The target was a DUF4440 domain-containing protein from Bacillales.

Target sequence: MRFYERNGQKKDSNKGDTMEELTKLLKSQEEALLTAEVRTSLDRLSELLDDDFFEFGSSGTVIHKEDVFAENQKTVPHWKLSHFQVRMLAVDTALATYFIINKNSGRRTLRSSIWQNKQGKWKMVFHQGTVTKWDPEQLNSLLT

Starting binder sequence: SRRERLRRERRRARRELRRALRRARTPEEVRAIFRYFENNHGMDDYYNPGYEDDYEEALRRVA

In silico complex, binder last:
Amino acid sequence: MRFYERNGQKKDSNKGDTMEELTKLLKSQEEALLTAEVRTSLDRLSELLDDDFFEFGSSGTVIHKEDVFAENQKTVPHWKLSHFQVRMLAVDTALATYFIINKNSGRRTLRSSIWQNKQGKWKMVFHQGTVTKWDPEQLNSLLT
Amino acid sequence: SRRERLRRERRRARRELRRALRRARTPEEVRAIFRYFENNHGMDDYYNPGYEDDYEEALRRVA
């Protein structure tokens, strides 16, 4: 029993734990970017966004890192994040996908972010939003 | 430059949003106005400075 558990634990648990840990980290970093604390601090933004970061906005705009900085922002968006998933594209590159609903307006978007490990730190290099009519319940049936 | 043009367009859109919100008389009107600007003027771009402050102010006024 112990010898089989050790072998199985060596292979499966280490990989599973690493992906679970990365998913939790990247989700927390995505959520941090939605806070006034981070958005009003260029230093905090630079810890999370790559210098060459850009976004294709859900309304068809292009946003660069300096456009994210909101020195005088008083409130945060009332966004609810769900269906957060991470997929490795390479050893140092991850794709995060998720769903956002703005609880004030009801506007729904699908979101994708590319994160890259740079010198031991995961920084977002790209983000894109796409407007959708689906709600979370409908997305479950489409994703499974 | 394209970035400067985009910033000017956003400032113009925010002025128009504020003008429309000042005319709103109910929370339903405030939500409809904000949703229109989200869809047509880039107000809900994930990492753009939040126009949510204008929305929250208007909601408090008509509450």

Every statement about binding rests on a prediction, and the structures too were computed rather than measured.

## Candidate 1

L6R + N39I, in the binder's first and second helices, left computed binding essentially unchanged. Neither this candidate nor the starting design could be placed reliably on the target, so there were no contacts to compare. The starting design remained the incumbent.

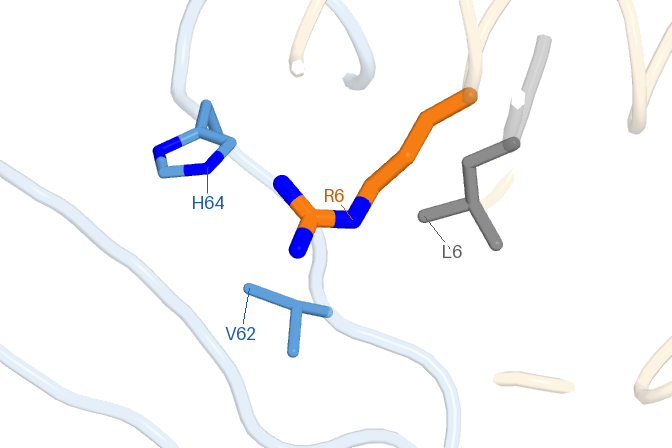
L6R beside target Val62 and His64, with the old side chain gray, the new one orange and target residues blue. The close-ups each come from a single predicted structure, whose polar contacts are dashed; some don't hold up in repeat predictions, and the text doesn't count them.

## Candidate 2

With E38P + P49M, in the second helix and the following loop, computed binding went down. Proline can disrupt a helix, but the placement was still uncertain and contacts offered no explanation. Both mutations were discarded.

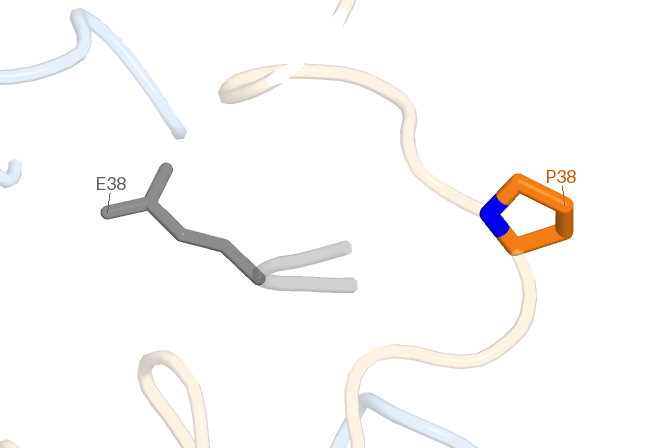
E38P, with the old binder laid onto the new pose and no target residue near enough to draw.

## Candidate 3

The loop mutation Y47F raised computed binding. A credible pose emerged, with binder Phe47 nestled against target Leu33, Arg39, Leu49, Phe53 and Val68, and its backbone hydrogen-bonded to target Glu55. This largely hydrophobic pocket probably suited a ring with no hydroxyl to bury. The candidate became the incumbent.

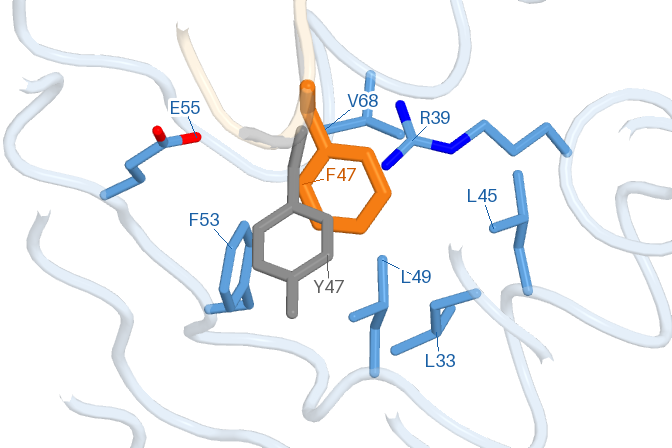
Y47F among target Leu33, Arg39, Leu49, Phe53, Glu55 and Val68.

## Candidate 4

Computed binding went up sharply with N39D + E52V. In the second helix, binder Asp39 replaced a hydrogen bond to target Arg107 with a salt bridge. In the third, Val52 still lay against target Thr75 but gave up glutamate's contacts with target Pro77 and Asn104. Elsewhere, binder Asp45 gained hydrogen bonds to target Ser59, while binder Arg3 lost its salt bridge to target Glu66. Charge pairing was a plausible contributor, although neither mutation was tested alone. Both were kept.

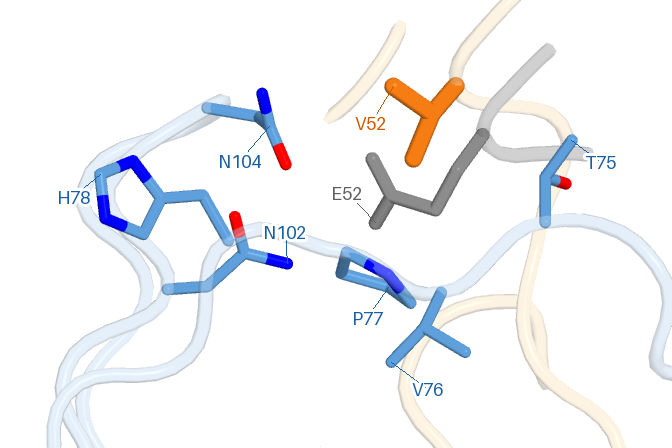
E52V near target Thr75, Pro77 and Asn104.

## Candidate 5

E38K + Y46F sent computed binding steeply down, and the pose became unreliable. Binder Glu38 had hydrogen-bonded to target Asn102 and Ser105 beside Arg107, which might repel a lysine. The binder's loop residue Tyr46 had packed against target Leu34, Trp79 and His127 and hydrogen-bonded to Glu30, a bond phenylalanine's ring cannot make. Either change could have been responsible, and neither was retained.

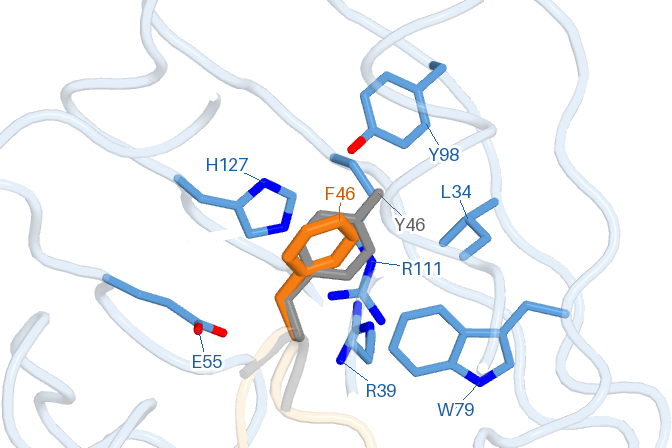
Y46F among target Leu34, Arg39, Glu55, Trp79 and His127.

## Candidate 6

R3H + R7L, both in the first helix, increased computed binding. Binder Arg3 had only grazed the target, whereas His3 settled against target Glu66 and Asp67 and hydrogen-bonded to the latter. Leu7 gave up a salt bridge to target Glu71 and found no lasting partner. The histidine's closer fit may have outweighed that loss, and the pair entered the incumbent.

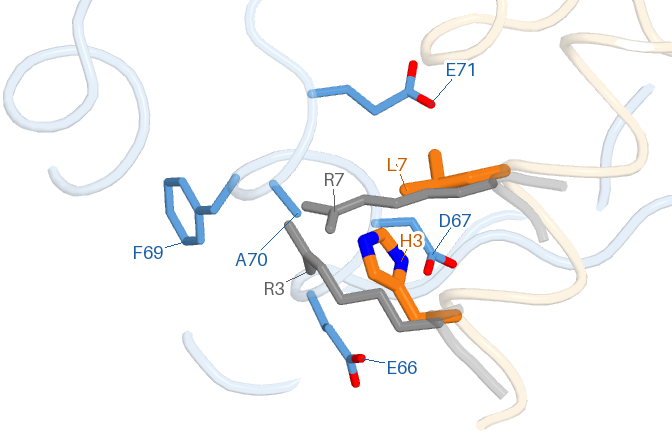
R3H and R7L near target Glu66, Asp67, Ala70 and Glu71.

## Candidate 7

Computed binding fell heavily after Y51A + Y55L, and no dependable pose remained. Binder Tyr55, in the third helix, had rested on target Asn104 and hydrogen-bonded to its backbone. Binder Tyr51, in the loop, had made no persistent target contact, though it might have supported the loop's shape. The incumbent stood.

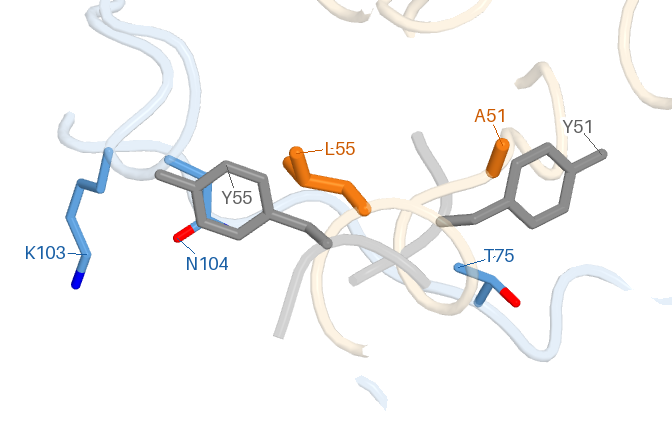
Y51A and Y55L near target Thr75, Lys103 and Asn104.

## Candidate 8

R2Q + E38D brought a large drop in computed binding. In the first helix, binder Arg2 had lain against target His64 and formed salt bridges with Glu66 and Asp67; neutral glutamine held none of these. The shorter binder Asp38 still reached target Ser105 and Arg107 but lost the hydrogen bond to Asn102. Lost charge, lost reach or both could have mattered, and the pair was rejected.

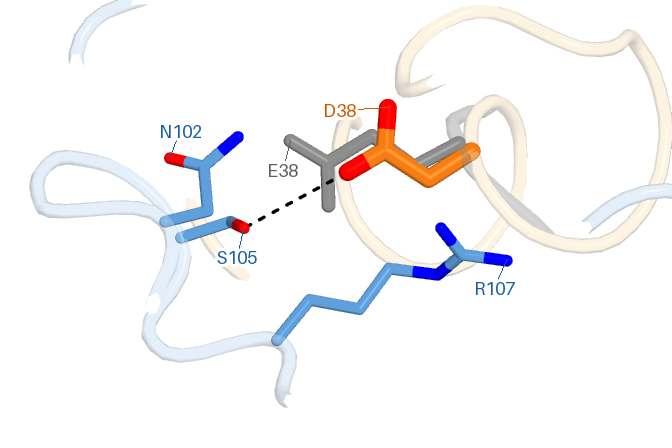
E38D beside target Asn102, Ser105 and Arg107.

## Candidate 9

N40H made little difference to computed binding. Neither asparagine nor histidine at this second-helix position engaged the target consistently, which probably explained the indifference. Asn40 stayed.

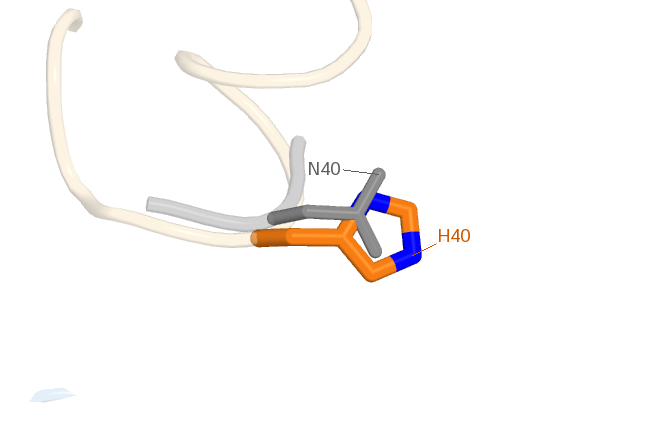
N40H, with no target residue close enough to draw.

## Candidate 10

Computed binding held about level with L7M + H41W. Binder Met7 just brushed target Asp67, and Trp41, in the second helix, lost histidine's faint contact with target Ser59. Both positions appeared peripheral, and the incumbent was unchanged.

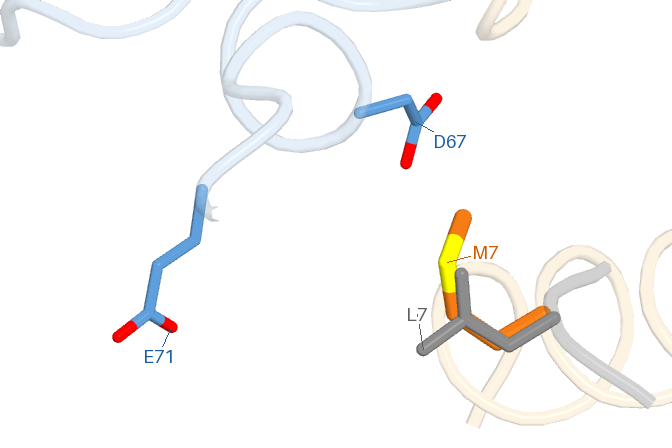
L7M near target Asp67 and Glu71.

## Candidate 11

Under the adjacent loop mutations Y46L + F47Y, computed binding went far down. Binder Leu46 still packed against the target but lost tyrosine's hydrogen bonds to target Glu30. Binder Tyr47 no longer touched target Leu49, Phe53 or Ile63, consistent with a hydroxyl being unwelcome in that pocket. Both residues lost their backbone hydrogen bonds to target Glu55. New contacts from the third helix apparently did not compensate, and the candidate was set aside.

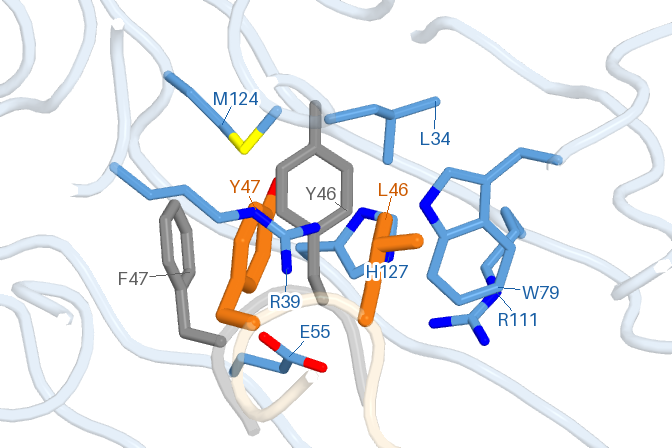
Y46L and F47Y among target Leu34, Arg39, Glu55, Trp79 and His127.

## Candidate 12

V30A + Y55L moved computed binding up. Binder position 30, in the second helix, had no stable target contact before or after, and Leu55 only skimmed target Asn104 and Ser105, without tyrosine's hydrogen bond. The contacts thus did not explain the gain. Since Y55L was tolerated here, Y51A became the likelier cause of the drop in candidate 7. This candidate replaced the incumbent.

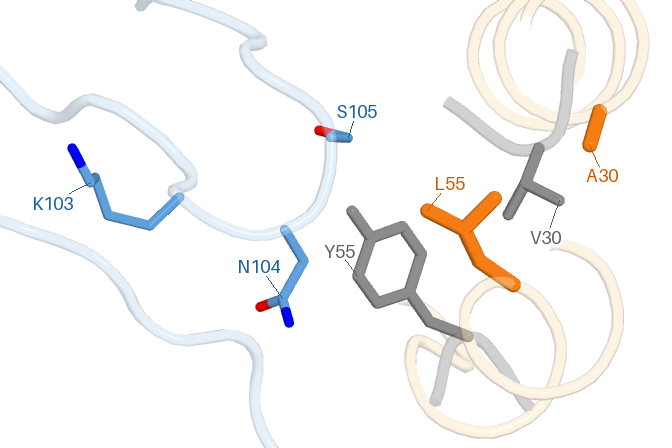
V30A and Y55L, with target Lys103, Asn104 and Ser105.

## Candidate 13

R2F + F47L lowered computed binding drastically, leaving no trustworthy pose. Phenylalanine could not reproduce binder Arg2's salt bridges to target Glu66 and Asp67, and leucine may have underfilled the pocket that held binder Phe47. Their effects could not be separated, and both were dropped.

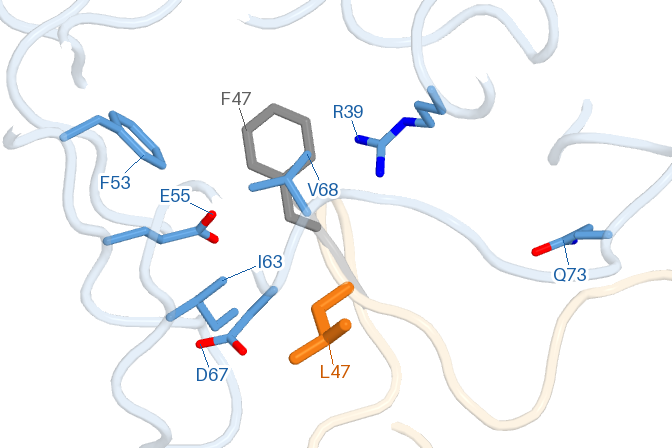
F47L among target Arg39, Phe53, Ile63 and Val68.

## Candidate 14

A steep decline in computed binding followed R2Y + L7Y. Binder Tyr2 packed on target Val62 and hydrogen-bonded to its backbone, in place of arginine's salt bridges, while Tyr7 leaned on target Glu71. Farther away, binder Asp44 lost its salt bridge to target Arg111. Aromatic packing seemed a poor substitute for charge pairing at this acidic patch, and the incumbent was kept.

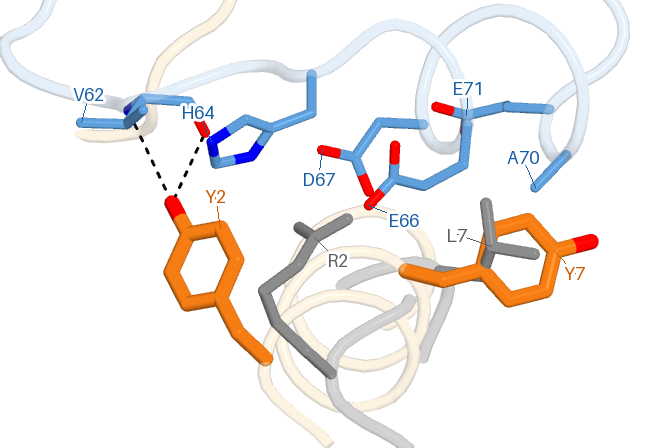
R2Y and L7Y near target Val62, His64, Glu66, Asp67 and Glu71.

## Candidate 15

With E38D + P49L, computed binding went down substantially and the placement became uncertain. Binder Pro49 had fitted against target Asn72, Gln73, Val76, Pro77 and Trp79, and its ring may also have stiffened the loop. Because E38D had appeared in another large drop, proline's own importance remained unresolved. Neither mutation was adopted.

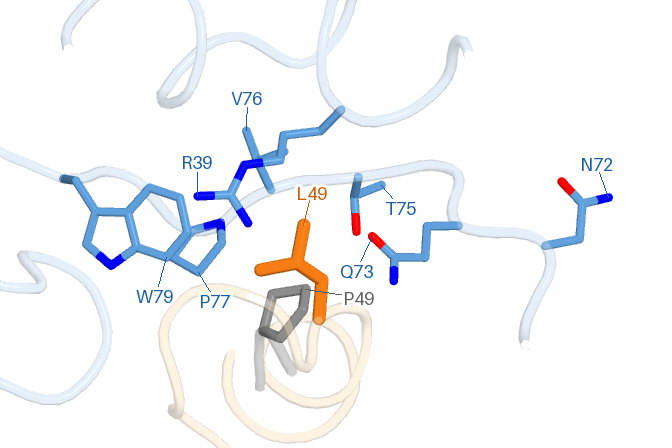
P49L among target Asn72, Gln73, Val76, Pro77 and Trp79.

## Candidate 16

R35H, in the second helix, cut computed binding severely. Binder Arg35 had packed against target Arg107 despite their like charges; His35 instead lay on target Ser105 and hydrogen-bonded to its backbone. Binder Glu38 gained a salt bridge to target Arg107, but binder Asp44 lost its hydrogen bonds to target Trp79 and Asn102. Arginine may therefore have helped organize the neighboring polar network, and it was retained.

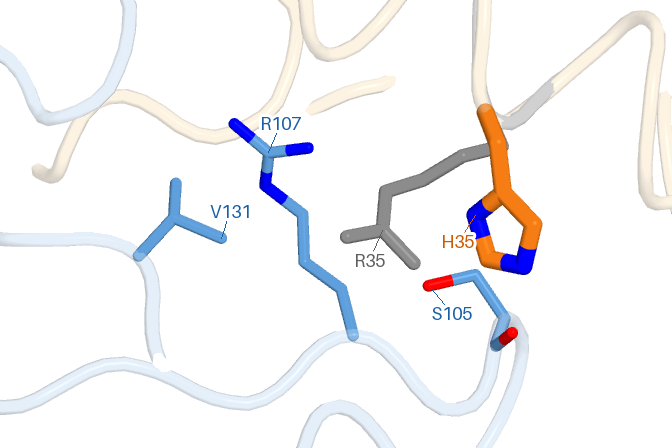
R35H near target Ser105, Arg107 and Val131.

## The final design

Candidate 12 was the best overall, carrying R3H + R7L + V30A + N39D + Y47F + E52V + Y55L. Its computed binding was far above that of the starting design, and its interface was predicted with confidence.

Final binder sequence: SRHERLLRERRRARRELRRALRRARTPEEARAIFRYFEDNHGMDDYFNPGYVDDLEEALRRVA

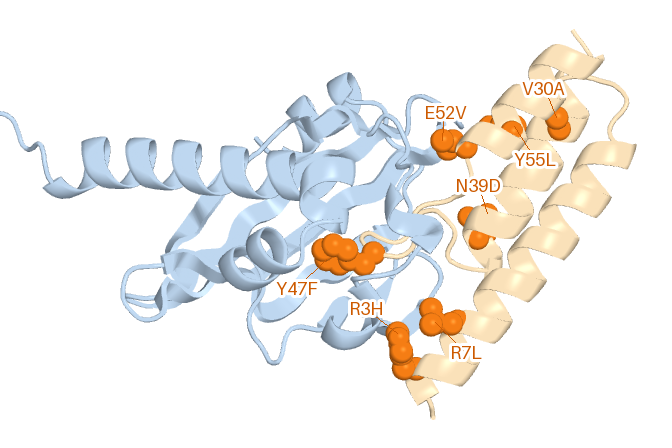
The final complex, with the target pale blue, the binder pale orange and side chains that differ from the start as orange spheres.

The predictions favored an interface centered on the binder's loop. Position 47 called for phenylalanine, against target Leu49, Phe53, Ile63 and Val68. Position 46 appeared to suit tyrosine, which combined packing with a hydrogen bond to target Glu30, and Pro49 supplied a compact contact near target Trp79. Binder Asp44 paired with target Arg107 and Arg111, and Asp45 hydrogen-bonded to target Ser59 and Thr61, although neither was varied.

On either side, the predictions favored complementary charge and polar contacts: binder Arg2 and His3 at target Glu66 and Asp67, and binder Glu38 and Asp39 around target Asn102, Ser105 and Arg107. Binder Arg35 was the exception, preferred to histidine despite the like charge nearby. Binder positions 7, 40 and 41 appeared more permissive.

The changes to avoid most clearly were tyrosine at binder position 47 and histidine at 35. Replacing binder Arg2, Glu38, Tyr46, Pro49 or Tyr51 also accompanied lower computed binding, but always alongside another mutation, so those preferences were less certain.